# Remodelling a nanobody interface with cyclopropane fatty acid synthase

The nanobody covered a patch of cyclopropane fatty acid synthase formed by β-strands and their adjoining loops, where aliphatic and aromatic side chains lay among polar and charged ones. All structures and binding effects described here were computed and would need experimental confirmation.

Target sequence: MPHKERDAIQLCLGQVRHKRLRPVRNAFSYGVFYLRVPVHALAAGVPALRWFSRNRLNLLSFHDADHGDGAQPLHAWIGGLLQRHGVHDADGAVWLQTMPRVLGYLFNPVSFWFCHRADGSLRAVLCDVRNTFGERHLYLLENGGAIANGALLQAEKAFHVSPFLPLRGSYRFRFVRAQRGAEPGAGGDRHLACIDYLDGPELALSTSISGTAQPLSDGAVLRACAMHPLLTLAVMARIHWQALRLWCKRTPFFTKPAAPNEDLSK

Starting nanobody: EVKLVESGGGLVQPGGSLRLSCAASGFAIINSLMGWYRQTPGKQRDLVADINVIGSTNYGDSVKGRFTISRDNTKNTVYLQMNSLKPEDTAVYYCAAGDPFFLHFSYWGQGTQVTVSS

Numbering ran sequentially along each chain, not by an antibody scheme, and every mutation was in the binder. Initially, binder F101, F102 and L103 in CDR3 lay against the strands, CDR2 met target N26, F28 and Y30, and CDR1 rested on target loop residues T132 and F133.

## 1. N31I

For the N31I mutant, predicted affinity fell relative to the starting design. Binder N31 in CDR1 had rested against target T132, whereas the mutant could not be placed reliably. Exchanging an amide for a branched hydrocarbon may have suited this partly polar site poorly.

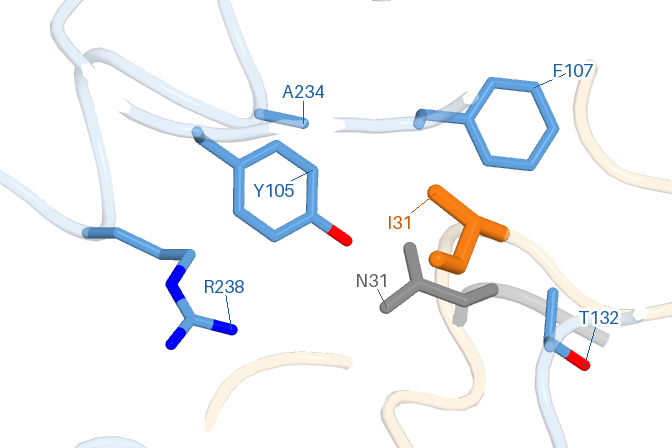
N31I near target F107, T132 and A234, with the old side chain gray, the new one orange and target residues blue. Here and below, any dashes link polar atoms that lie close in one sampled model; the text follows the consensus of the predictions, so the two can differ.

## 2. N31I/L103Q

Under N31I/L103Q, computed affinity went down, and no dependable binding mode emerged. Binder N31 had met target T132, while binder L103 lay against target H18, F28 and L205. Glutamine probably matched that largely nonpolar surface less well, although N31I had already been unfavorable alone.

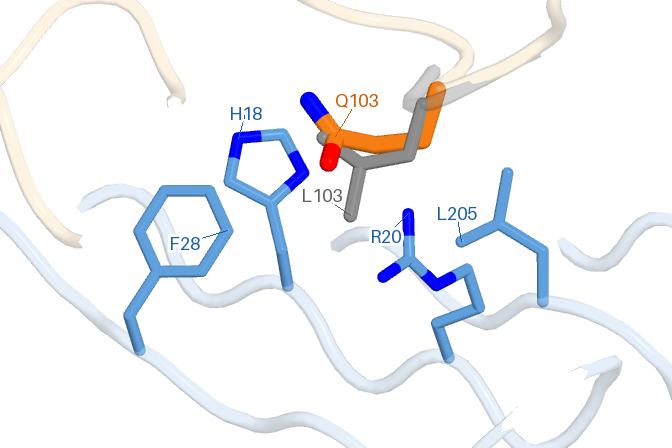
L103Q beside target H18, R20, F28 and L205.

## 3. I54V

In the model, I54V appeared to leave the nanobody worse at binding. Binder I54 in CDR2 had touched the rings of target F28 and Y30. Valine, one carbon smaller, might have covered them less fully, but the mutant's placement was too uncertain to tell.

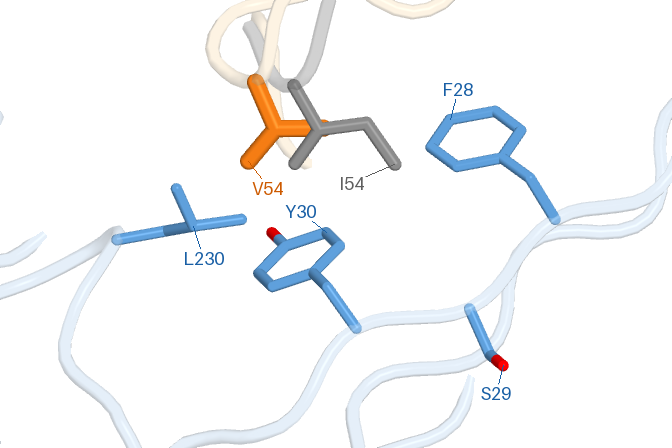
I54V beside target F28, Y30 and L230.

## 4. F27W/S32N

For F27W/S32N, expected affinity fell, and the starting design remained the current lead. In CDR1, F27 had leaned on target F133 and S32 had hydrogen-bonded to target T132. The larger replacements possibly crowded this loop, but no trustworthy complex formed and their effects could not be separated.

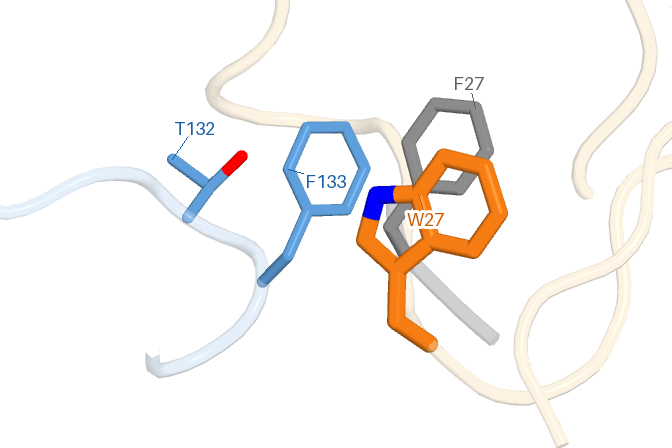
F27W near target T132 and F133.

## 5. V53I

Under V53I, predicted affinity went up, and this mutant became the current lead. Binder V53 in CDR2 had lacked a persistent contact, whereas isoleucine reached target F107. The extra carbon probably bridged a gap to the aromatic ring while preserving the branched shape of valine.

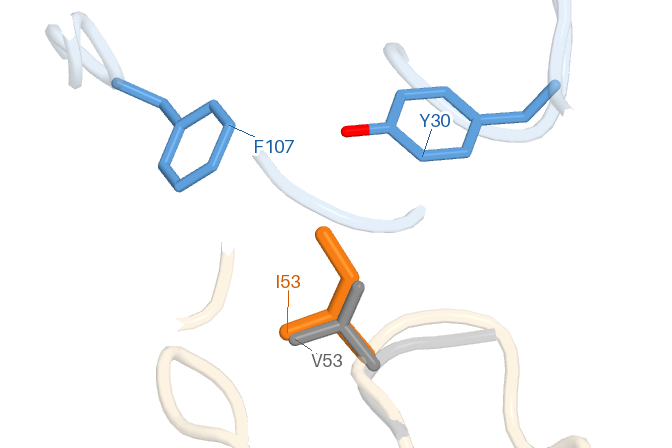
V53I with target Y30 and F107.

## 6. D99W/Y107T

In the model, D99W/Y107T appeared to make binding far worse, leaving no convincing arrangement of the complex. In CDR3, D99 had grazed target R130 and N131, while Y107 lay against target F133 and hydrogen-bonded to target E135. Threonine was probably too short to do both jobs, and tryptophan may have been too bulky.

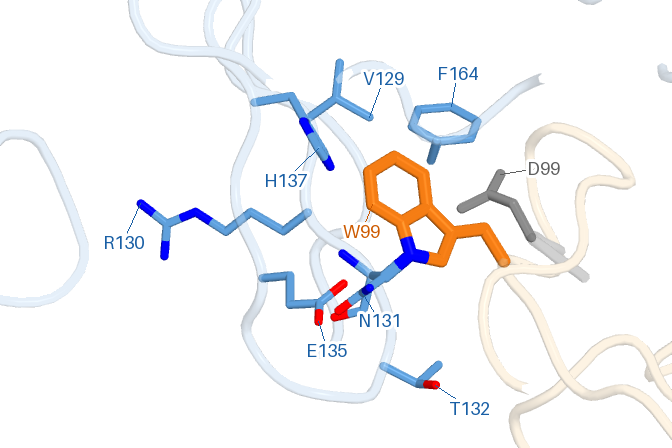
D99W among target R130, N131, T132 and E135.

## 7. G26Q/S56Q

For G26Q/S56Q, computed affinity rose relative to the current lead, and both mutations were kept. Binder position 26 in CDR1 made no lasting contact before or after. In CDR2, S56 had also been unengaged, but Q56 hydrogen-bonded to target N26. Its longer reach was a plausible source of the gain, although neither mutation was tested alone.

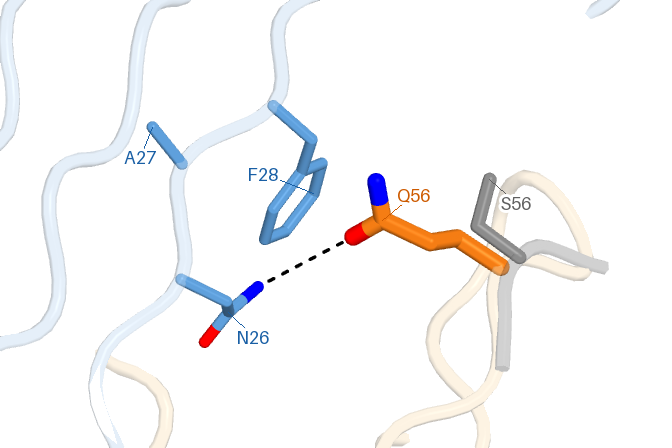
S56Q beside target N26, A27 and F28.

## 8. N58Y/F102Y

Under N58Y/F102Y, modelled affinity went down. Binder Y102 kept the phenylalanine's contact with target V129, added target P109 and Y171, and hydrogen-bonded to the P109 backbone. However, binder N58 had rested on target N26, whereas Y58 only brushed it and target R20. Binder I30, I53 and I54 also lost contact with target A237, Y30 and F28, respectively. These losses apparently outweighed the local gains.

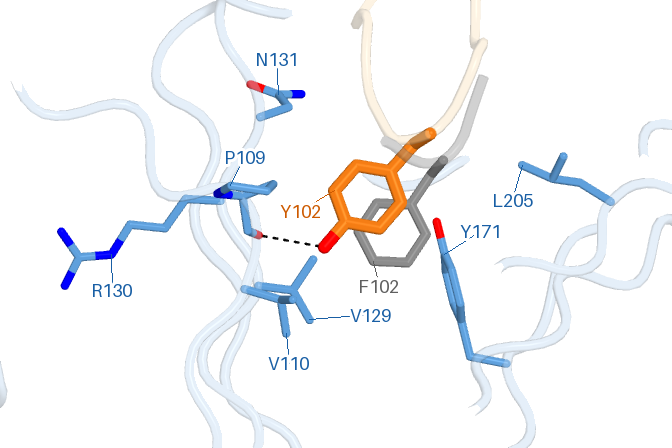
F102Y among target P109, V129 and Y171.

## 9. Q56S/F102E

In the model, Q56S/F102E appeared to weaken binding greatly, and the complex was poorly defined. The reversion removed the glutamine that had bonded to target N26, while F102E replaced a ring beside target V129 with a carboxylate. Burying an unpaired charge is generally costly and may have contributed.

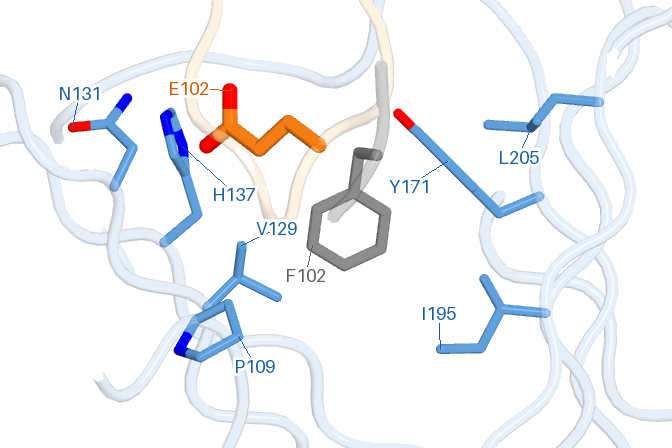
F102E, laid onto the earlier design's pose, near target P109, V129 and Y171.

## 10. N31I

For N31I, now made in the current lead, predicted affinity fell steeply, with no reliable placement. Binder N31 had only skimmed target F107, T132 and A234, so its contacts did not explain the size of the loss. Asparagine may instead have supported the shape of CDR1.

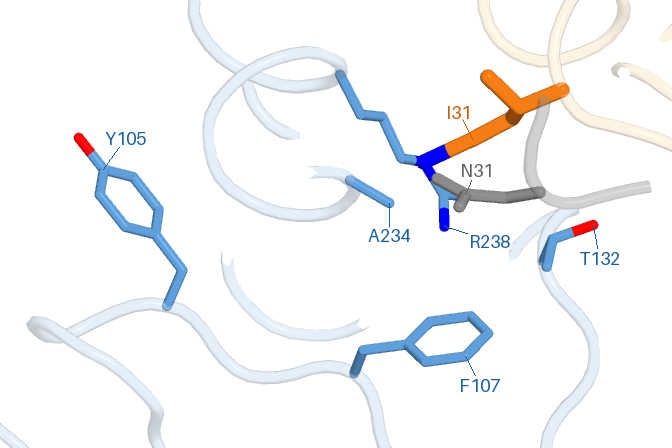
N31I near target F107, T132, A234 and R238.

## 11. N31F/F102K

Under N31F/F102K, expected affinity went down sharply, and the binding mode was unresolved. A bulky ring replaced binder N31 near target T132, and a positive charge replaced binder F102 beside target V129. Both charges at position 102 had now fared badly, suggesting a nonpolar site, although each came with another mutation.

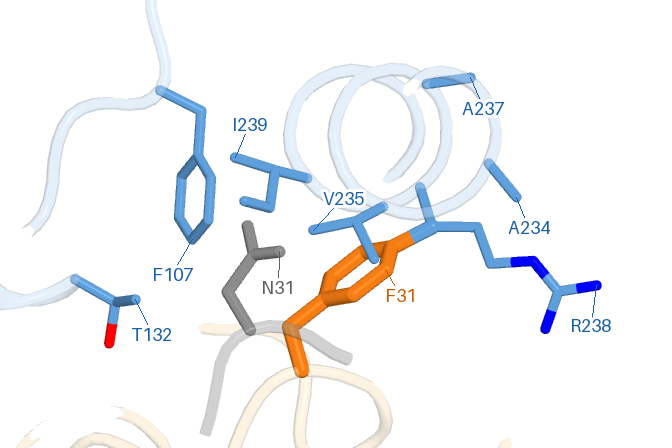
N31F near target F107, T132, A234 and A237.

## 12. F101S

In the model, F101S appeared to leave the nanobody far worse at binding, without a settled position. Binder F101 had nestled among target V16, H18, P109, V110, I195 and T207, with a backbone hydrogen bond to H18. Small, polar serine presumably left this largely hydrophobic pocket unfilled.

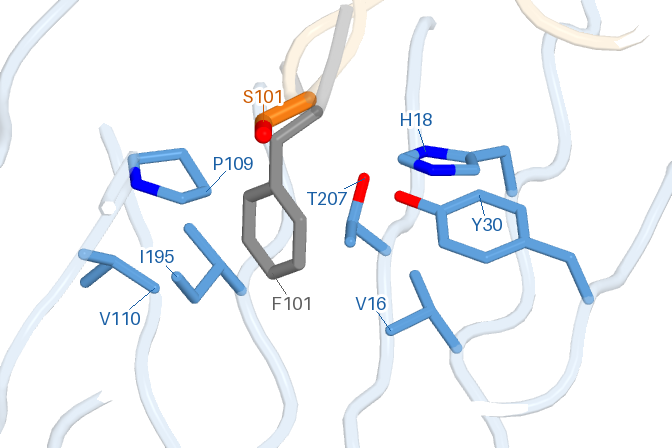
F101S among target V16, H18, V110 and I195.

## 13. I53L/N58Y

For I53L/N58Y, computed affinity fell below that of the current lead. Binder I53, which by now lay against target Y30, gave way to a leucine touching target F107. Binder Y58 retained contact with target N26 and hydrogen-bonded to the backbone of target A27, but binder Q56 lost its bond to target N26. CDR2 seemed to have traded interactions unfavorably.

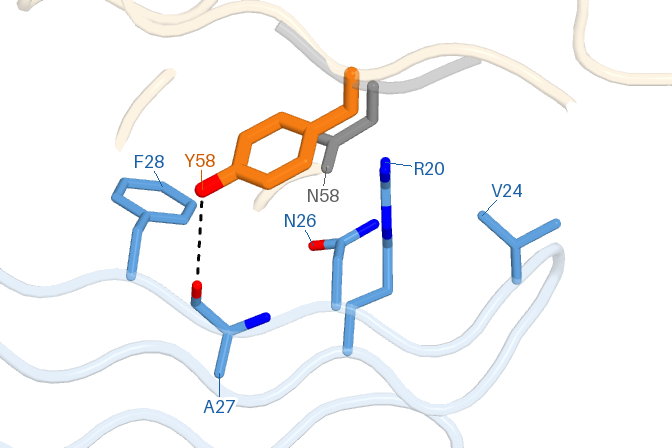
N58Y beside target R20, N26 and A27.

## 14. F27Y/N31R

Under F27Y/N31R, predicted affinity went down heavily, and no credible complex emerged. Binder F27 had lightly touched target F133, as binder N31 had target F107, T132 and A234. Such slight contacts explained little, but every mutant replacing N31 had now lost ground.

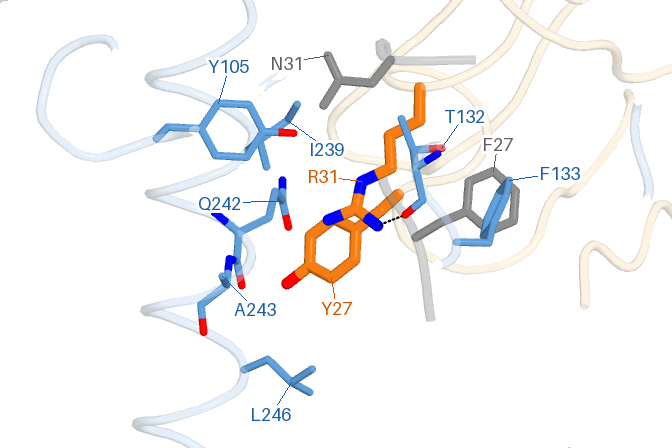
F27Y/N31R near target Y105, T132, F133 and I239.

## 15. F101S/L103S

In the model, F101S/L103S appeared to impair binding severely, leaving the nanobody's position uncertain. Binder F101 had filled the pocket around target V110, and binder L103 had covered target H18, R20, F28 and L205. Serines probably buried too little surface, although F101S alone had sufficed for a large loss.

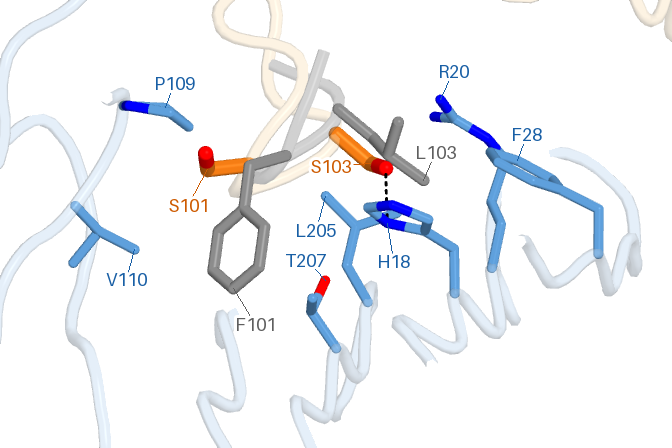
F101S/L103S among target H18, F28, V110 and L205.

## 16. S32N/I54V

For S32N/I54V, modelled affinity rose, and this mutant became the current lead. Binder S32 had by now only grazed target T132 and F133, whereas the longer N32 hydrogen-bonded to T132. Binder V54 kept target F28 and Y30 but gave up target L230. The hydrogen bond may have driven the gain, but S32N was not isolated. Both mutations had appeared in unfavorable mutants of the starting design, suggesting that their effects depended on the surrounding sequence.

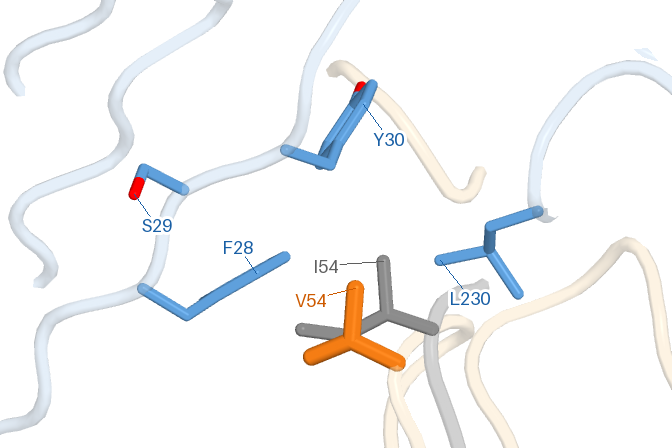
I54V with target F28, S29, Y30 and L230.

## 17. F102L/H104A

Under F102L/H104A, predicted affinity went down greatly, and the pair was discarded. Binder F102 had contacted target V129, F164 and L165, whereas leucine met target V129 and Y171. Binder H104 had rested on target F164 and P166, but alanine found no stable partner. Binder P100, F101 and L103 also lost packing against target T132, H18 and R20, respectively. New hydrogen bonds, from binder N58 to target N26 and from the binder F101 backbone to target T207, apparently could not compensate for a loosened CDR3.

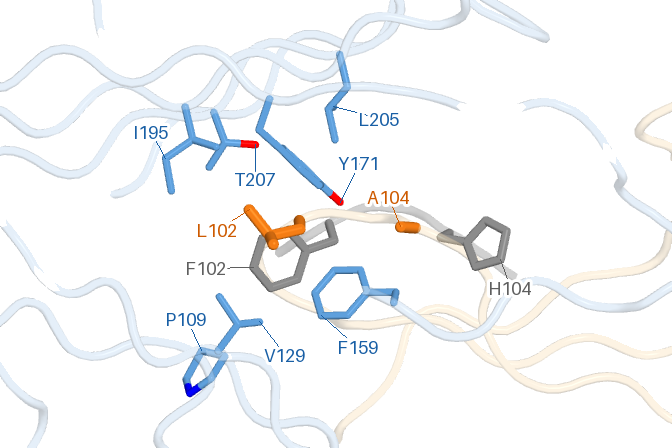
F102L/H104A near target V129, Y171 and T207.

## What the predictions favored

The best design, G26Q/S32N/V53I/I54V/S56Q, was predicted to bind far better than the start, with moderate confidence in its interface.

Its sequence: EVKLVESGGGLVQPGGSLRLSCAASQFAIINNLMGWYRQTPGKQRDLVADINIVGQTNYGDSVKGRFTISRDNTKNTVYLQMNSLKPEDTAVYYCAAGDPFFLHFSYWGQGTQVTVSS

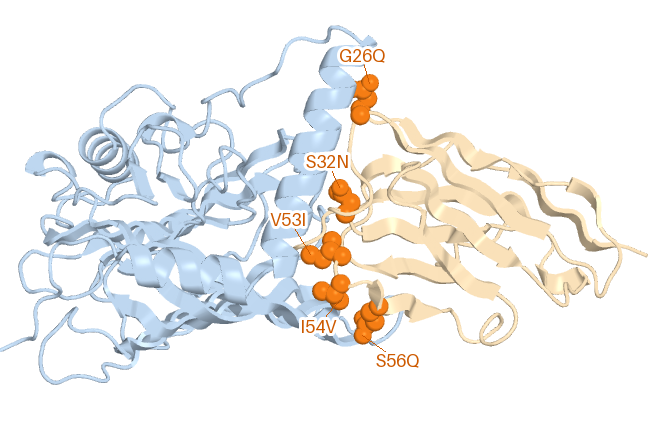
The whole final complex, with the target pale blue, the binder pale orange and side chains differing from the start as orange spheres.

The predictions favored a hydrophobic CDR3 over the target's strands. Evidence was clearest for a large nonpolar ring at binder position 101. Paired mutations also supported retaining binder F102, L103, H104, D99 and Y107.

Around this core, they favored branched aliphatic residues at binder positions 53 and 54 against target F28 and Y30, and amides at binder positions 32 and 56 reaching target T132 and N26. In the best design, binder Q26 also hydrogen-bonded to target R245, and the untested binder D50 kept its salt bridge with target R20.

The models argued against replacing binder N31 or shrinking F101 to serine and, from paired mutations only, against charge at position 102 or tyrosine at 58. A new hydrogen bond did not ensure a predicted gain when established contacts were lost with it.